The starting design is a 70-residue minibinder that lays its first and third helices against a largely helical face of its target, an OmpR/PhoB-type domain-containing protein from the Terrabacteria group.

Target sequence: MELDPAAREVHKAGKPVELTYKEFELLKLLFSRRGVALTRDEILQAVWDYDYTGETRTVDMHVKALRQKLGEDIITTVRGVGYKMV

Starting binder sequence: SSELEDKMIDIVLEIIKENKGEDNLEVLLSLLKEKAPKELPDYSEEEISELFPFAVEYLKDYVEDVKQQQ

Here is the predicted structure of the unmutated complex.
Amino acid sequence: MELDPAAREVHKAGKPVELTYKEFELLKLLFSRRGVALTRDEILQAVWDYDYTGETRTVDMHVKALRQKLGEDIITTVRGVGYKMV
Amino acid sequence: SSELEDKMIDIVLEIIKENKGEDNLEVLLSLLKEKAPKELPDYSEEEISELFPFAVEYLKDYVEDVKQQQ
């Protein structure tokens, strides 16, 4: 997986992958914090608005979508904590 | 369960792929409500519908993207 934050581009095996705005922001956040497990609330607050009233499970849905698009191993679930990128 | 959640996202992504550019959330949700029971015969309608708010949040993000590209 190749991420270019400035160009807002991501590639898998040299081919561009289409992401939603929120999917890209989530991926960028975890990449900038590689090795650190972020909670669902931290991710929600950083990627969605402060007054967002939706459920934190939207974070899980976006992670599952990213795994479908980019591979199952790009994001690690840290049980009891949240998610990280290694 | 995590398996049902994985299957739900697969269905949602398929709906988006089949209906590229659709910016009406209620249309996409209607399609999901029709398609999910047919593709998830081993799950009750109650189990499936418990995930709809979860899928709605993803679809809202998608719809916002579509509207911004217009």

All structures and binding outcomes here are computed predictions, not measurements. On the binder's first helix, Ile9 rests against target Met61, Lys64 and Ala65, and Asp6 pairs with that lysine. On the third, Phe54 covers target Arg57 and Met61, while Tyr58 and Asp61 hydrogen-bond to target Glu23 and His62, respectively. Every swap is made in the baseline, the best binder so far.

Binder Leu13 lies against target Ala65 and Gln68, while binder Asp65 contacts target Thr20 and Tyr21, hydrogen-bonding to the latter's backbone. Would p.Leu13Asn/p.Asp65Thr be expected to raise or lower binding?

Raise it, most likely, and this mutant becomes the baseline. Asn13 only grazes target Gln68 and Lys69, while Thr65 keeps the backbone bond and the contact with target Thr20. That bond evidently needs no charge, though neither swap can be credited alone.

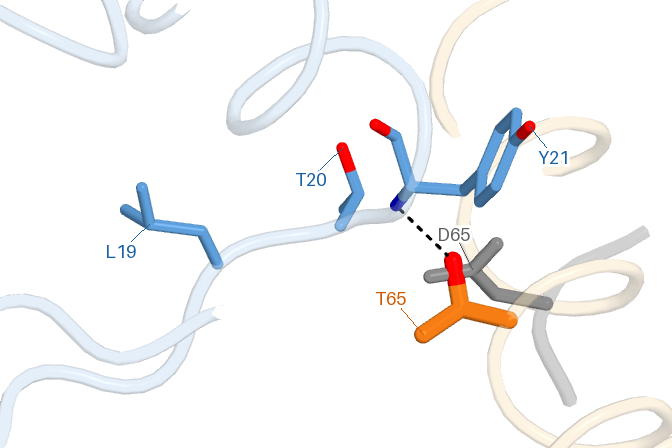
The p.Asp65Thr swap, with the old side chain gray, the new one orange, and target Leu19, Thr20 and Tyr21 blue. Throughout, dashed lines are the polar contacts of just the one model drawn; only those that persist from model to model count as bonds in the text.

Does p.Ser2Trp, which replaces a serine hydrogen-bonded to target Lys64, disrupt association?

Yes, predicted association is badly disrupted. Tryptophan merely brushes the lysine, which also loses its salt bridge to binder Glu5. A bulky ring probably fits poorly where a small hydroxyl serves.

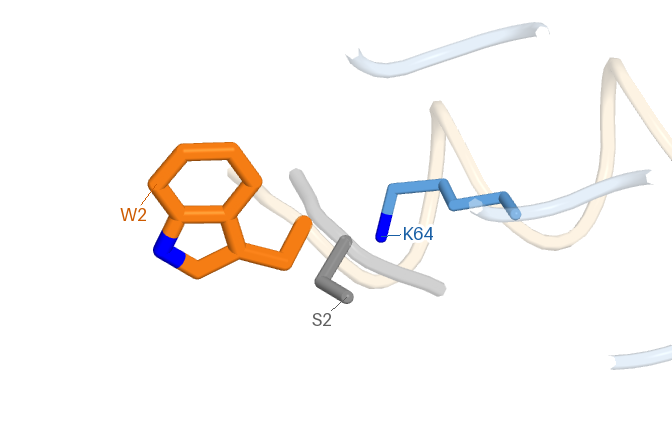
The p.Ser2Trp swap beside target Lys64.

Binder Asp6 pairs with target Lys64, and both its backbone and binder Asp10 hydrogen-bond to target Gln68. Binder Glu50 has no steady partner, and Tyr62 skims target Thr20. Is the effect of p.Asp6His/p.Asp10Glu/p.Glu50Gln/p.Tyr62Phe on affinity positive, negative or null?

Strongly negative, by prediction. No reliable binding arrangement emerges, so the contacts cannot show which swap is responsible.

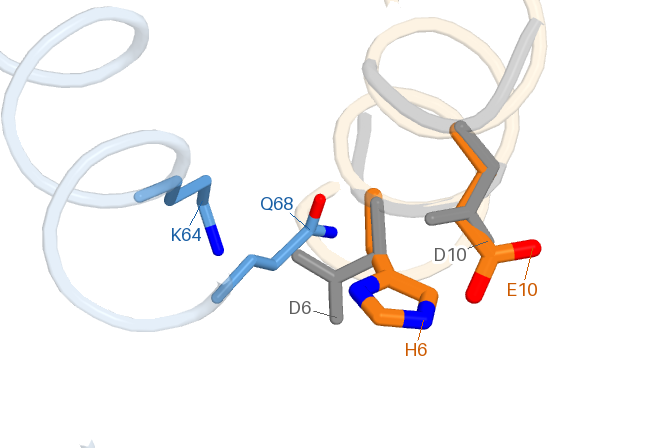
The p.Asp6His/p.Asp10Glu swaps overlaid on the baseline, with target Lys64 and Gln68.

Can you tell me whether p.Asp6Asn, which removes the charge that pairs with target Lys64, damages the interface?

No, predicted binding holds about level, and the baseline stays. Asn6 has only faint contact with target Lys64 and Gln68, suggesting that this salt bridge is dispensable.

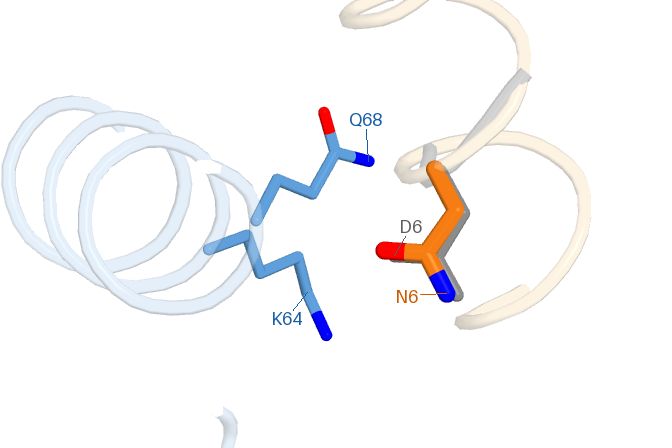
The p.Asp6Asn swap near target Lys64 and Gln68.

Binder Phe54 lies across target Glu55, Arg57, Thr58 and Met61. After p.Phe54His, does binding go down?

No, it is expected to stay about level, and the swap is not kept. Histidine covers the same residues and hydrogen-bonds to target Thr58, a gain perhaps offset by packing lost at binder Glu5 and Tyr58.

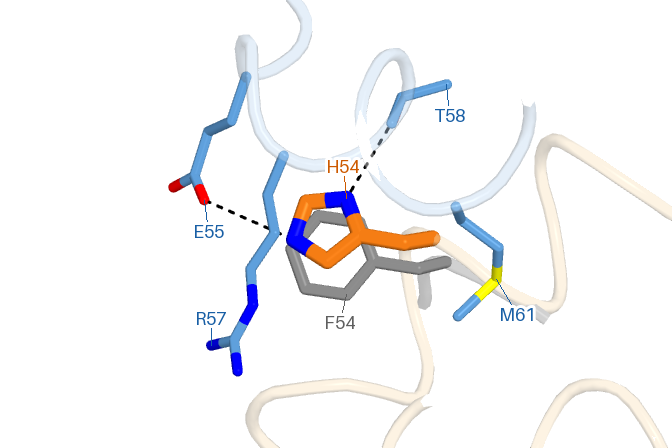
The p.Phe54His swap with target Glu55, Arg57, Thr58 and Met61.

Binder Asp61 hydrogen-bonds to target Thr20, His62 and the backbone of Lys22. Should p.Asp61His raise or lower binding?

Lower it sharply, the prediction says, leaving the binder without a dependable placement. A larger, mostly neutral ring probably cannot replace a compact carboxylate that accepts hydrogen bonds from different directions.

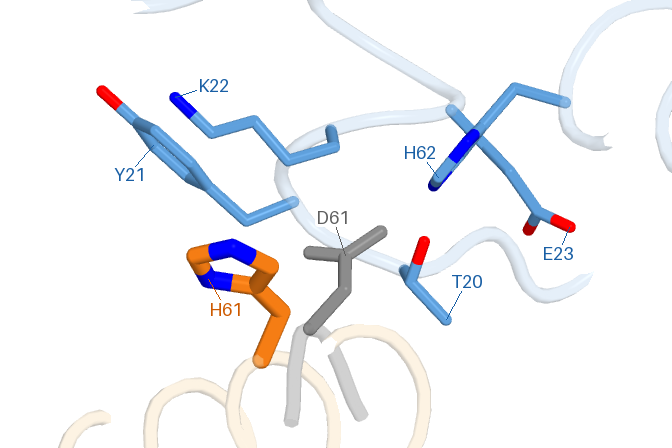
The p.Asp61His swap with target Thr20, Tyr21, Lys22, Glu23 and His62.

Binder Glu57 hydrogen-bonds to target Tyr52, and binder Thr65 to the backbone of target Tyr21. Does p.Glu57Tyr/p.Thr65Val disrupt association?

Yes, modeled association is much weaker. Tyr57 reaches target Lys22, Trp48, Tyr52 and His62, but binder Phe54 loses target Glu55, Arg57 and Thr58. Val65 touches target Tyr21 with no hydroxyl to bond to it. Either the rearrangement or the missing polar bonds could be responsible.

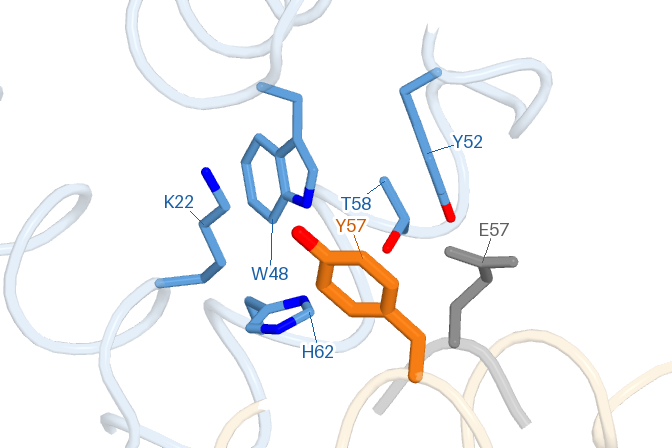
The p.Glu57Tyr swap with target Lys22, Trp48, Tyr52, Thr58 and His62.

Binder Tyr58 nestles against target Thr20, His62 and Ala65 and hydrogen-bonds to target Glu23 and Lys69, while binder Glu57 holds target Tyr52. Is the effect of p.Glu57Trp/p.Tyr58His positive, negative or null?

Very negative for computed affinity, with no convincing complex. Histidine may be too short to span tyrosine's partners, though the tryptophan could also contribute.

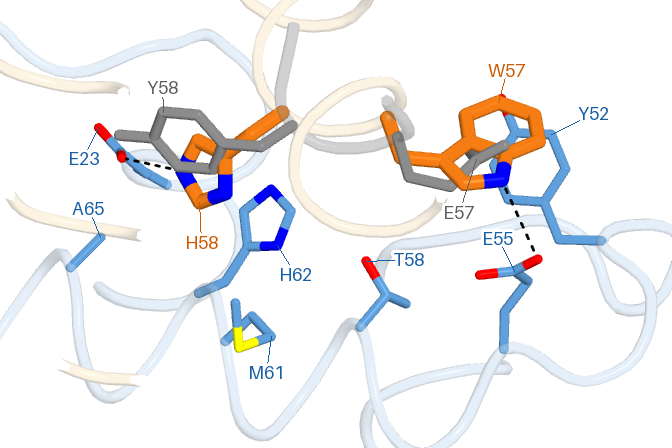
The p.Glu57Trp/p.Tyr58His swaps among target residues including Glu23, Tyr52 and His62.

Binder Ile9 sits against target Met61, Lys64, Ala65 and Gln68, whereas binder Asn13, Leu51 and Tyr62 make only glancing contact. Would p.Ile9Leu/p.Asn13Gly/p.Leu51Gly/p.Tyr62Glu damage the interface?

Yes, predicted binding suffers greatly. Leu9 retains most of the packing and Glu62 still skims target Thr20, but the glycines make no steady contact, and binder Ser2 loses its hydrogen bond. Glycine may loosen both helices.

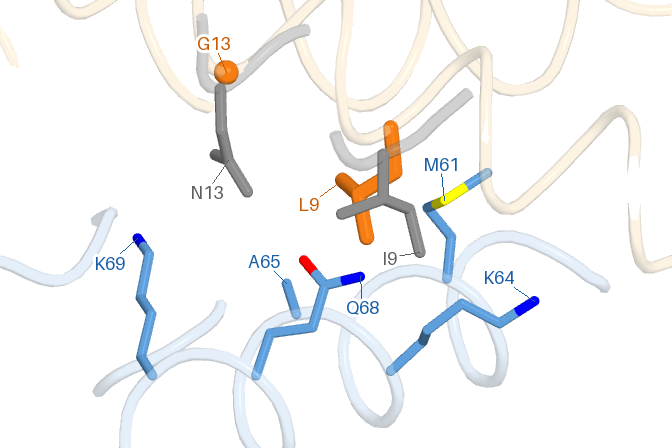
The p.Ile9Leu/p.Asn13Gly swaps with target Met61, Lys64, Ala65, Gln68 and Lys69.

Binder Glu5, Asp6 and Ile9 all engage target Lys64, and binder Thr65 bonds to the target backbone. After p.Glu5Ala/p.Asp6His/p.Ile9Lys/p.Thr65Leu, does binding fall?

Yes, it is predicted to fall steeply, and the binder's position becomes uncertain. Removing acids while adding a positive charge near target Lys64 is a plausible cause, as is losing the threonine hydroxyl.

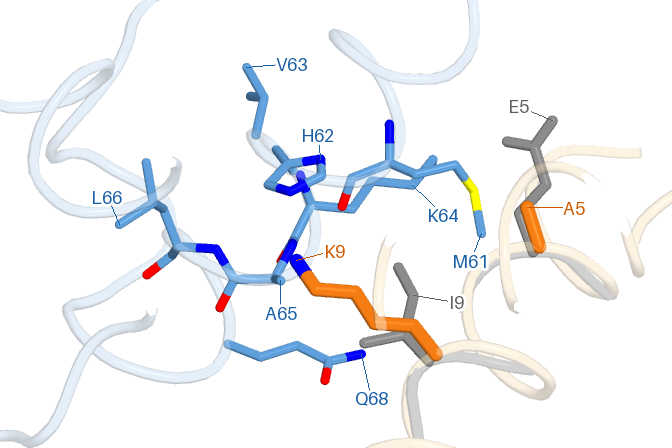
The p.Glu5Ala/p.Ile9Lys swaps overlaid on the baseline, with target Met61 through Leu66 and Gln68.

Binder Asp6, Glu57 and Tyr58 have polar links that include target Lys64, Tyr52 and Glu23, respectively, while binder Glu50 has none that persists. Would p.Asp6Leu/p.Glu50Asp/p.Glu57Arg/p.Tyr58His raise or lower binding?

Lower it greatly, by prediction, with no trustworthy fit. Changing binder positions 57 and 58 together is again suspect, although neither is isolated.

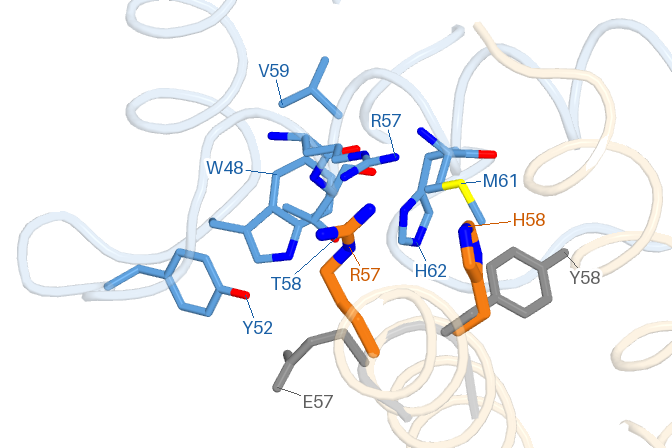
The p.Glu57Arg/p.Tyr58His swaps overlaid on the baseline, with target residues including Tyr52, Arg57 and His62.

Binder Glu5 forms salt bridges with target Arg57 and Lys64, while binder Ile48 has no lasting target contact. Does p.Glu5Ser/p.Ile48Val disrupt association?

Yes, computed association weakens. Ser5 touches target Lys64 without the bridges, and Val48 stays out of contact. The cost could lie in the lost charge or within the binder, since both new residues are poorer helix formers.

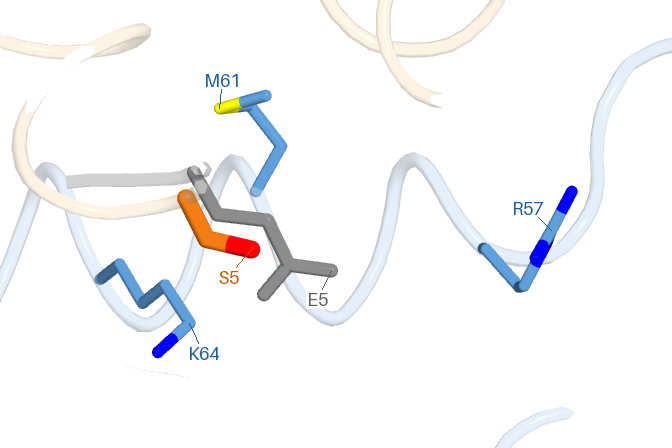
The p.Glu5Ser swap with target Arg57, Met61 and Lys64.

Binder Ile9 and Phe54 meet target Met61, binder Glu57 meets target Tyr52, and binder Tyr58 lies against target His62. Is the effect of p.Ile9Thr/p.Phe54Trp/p.Glu57Val/p.Tyr58Ser positive, negative or null?

Heavily negative in the modeling, which settles on no credible complex. Shrinking Ile9 and Tyr58 to small polar residues probably strips away central packing, though the other swaps may share the blame.

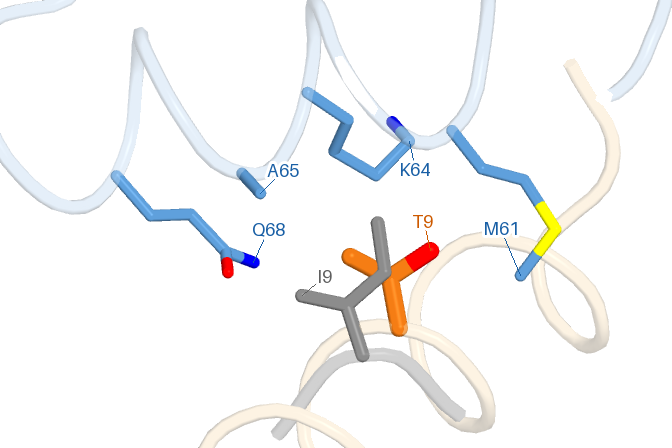
The p.Ile9Thr swap with target Met61, Lys64, Ala65 and Gln68.

Binder Asp6, Glu57 and Tyr58 still hold target Lys64, Tyr52 and Glu23, with binder Glu50 unengaged. Can you say whether p.Asp6Glu/p.Glu50Pro/p.Glu57Asp/p.Tyr58Ile damages the interface?

Yes, binding is expected to suffer severely, and no placement is reliable. Isoleucine cannot supply tyrosine's hydrogen bonds, and proline may distort the third helix.

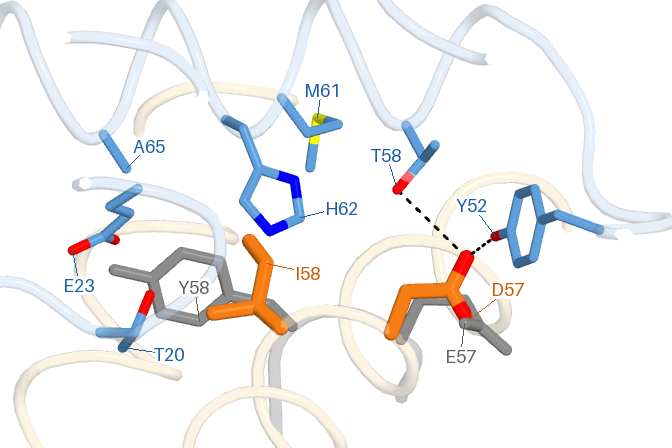
The p.Glu57Asp/p.Tyr58Ile swaps among target residues including Glu23, Tyr52 and His62.

Binder Asp10 hydrogen-bonds to target Gln68. After p.Asp10Ser, does binding go down?

No, predicted binding goes up by a wide margin, making this mutant the baseline. Ser10 hardly reaches target Gln68, and binder Ile9 and Tyr58 lose some packing, so contacts do not explain the gain. Less repulsion within the acidic first helix is one possibility.

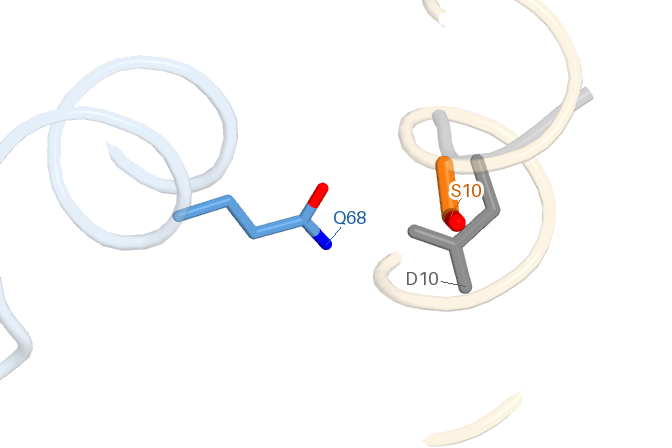
The p.Asp10Ser swap beside target Gln68.

Binder Glu5 bridges target Arg57 and Lys64, while the binder's Asn13, Leu51 and Gln68 only brush the target. Would p.Glu5Ala/p.Asn13Phe/p.Leu51Trp/p.Gln68Met be expected to raise or lower binding?

Raise it, most likely, and all four swaps join the baseline. Ala5 still touches target Lys64. Binder Phe13 covers target Ala65, Gln68 and Lys69, binder Trp51 covers target Arg57 and Met61, and binder Met68 meets target Tyr21. Together, the broader nonpolar contacts may outweigh the lost salt bridges.

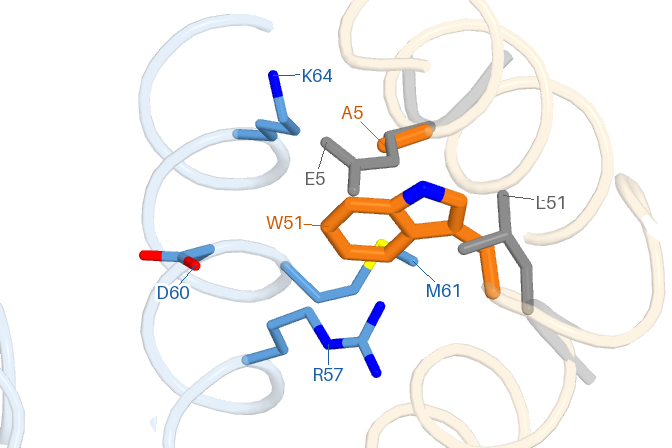
The p.Glu5Ala/p.Leu51Trp swaps with target Arg57, Asp60, Met61 and Lys64.

Binder Asp6 pairs with target Lys64, binder Phe13 and Phe54 cover patches around target Ala65 and Met61, and binder Thr65 bonds to the target backbone. Does p.Asp6Glu/p.Phe13Leu/p.Phe54Ala/p.Thr65Ser disrupt association?

No, modeled association is essentially unaffected, and the baseline stands. Glu6, Leu13 and Ser65 preserve their predecessors' contacts, although Glu6 approaches the like-charged target Glu72. Binder Ala54 covers less, but its backbone bonds to target Thr58 and binder Trp51 reaches target Asp60, which may compensate.

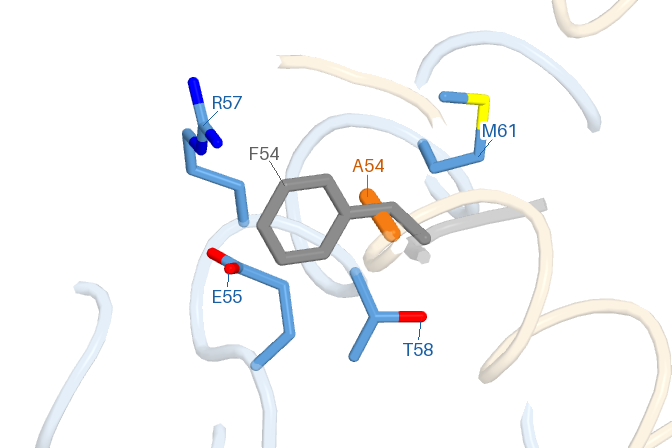
The p.Phe54Ala swap with target Glu55, Arg57, Thr58 and Met61.

Which design comes out best?

The one carrying p.Glu5Ala/p.Asp10Ser/p.Leu13Phe/p.Leu51Trp/p.Asp65Thr/p.Gln68Met, which is predicted to bind far better than the start.

Final binder sequence: SSELADKMISIVFEIIKENKGEDNLEVLLSLLKEKAPKELPDYSEEEISEWFPFAVEYLKDYVETVKMQQ

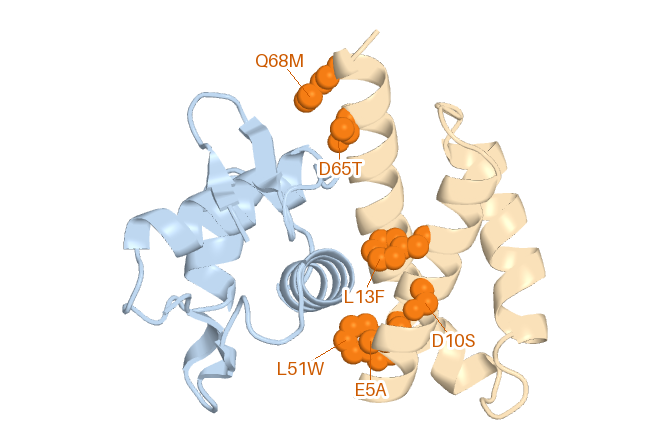
The final complex, with the target pale blue, the binder pale orange, and side chains that differ from the start as orange spheres.

What does this target want from a binder?

The predictions favor a third helix with Asp61 and a hydroxyl at position 65 to meet the target around Thr20, alongside Tyr58 and Glu57. Of these, only Asp61 is tested alone. On the first helix they favor serine at 2 and 10 and a hydrophobic residue at 9. Large nonpolar side chains at binder positions 13, 51 and 68 are favored as a group with Ala5, while positions 6 and 54 tolerate some variety.

They disfavor tryptophan at binder position 2 and histidine at 61. On evidence from combined swaps, they also argue against replacing Glu57 or Tyr58, making position 9 polar or 65 nonpolar, and introducing glycine or proline into the contacting helices.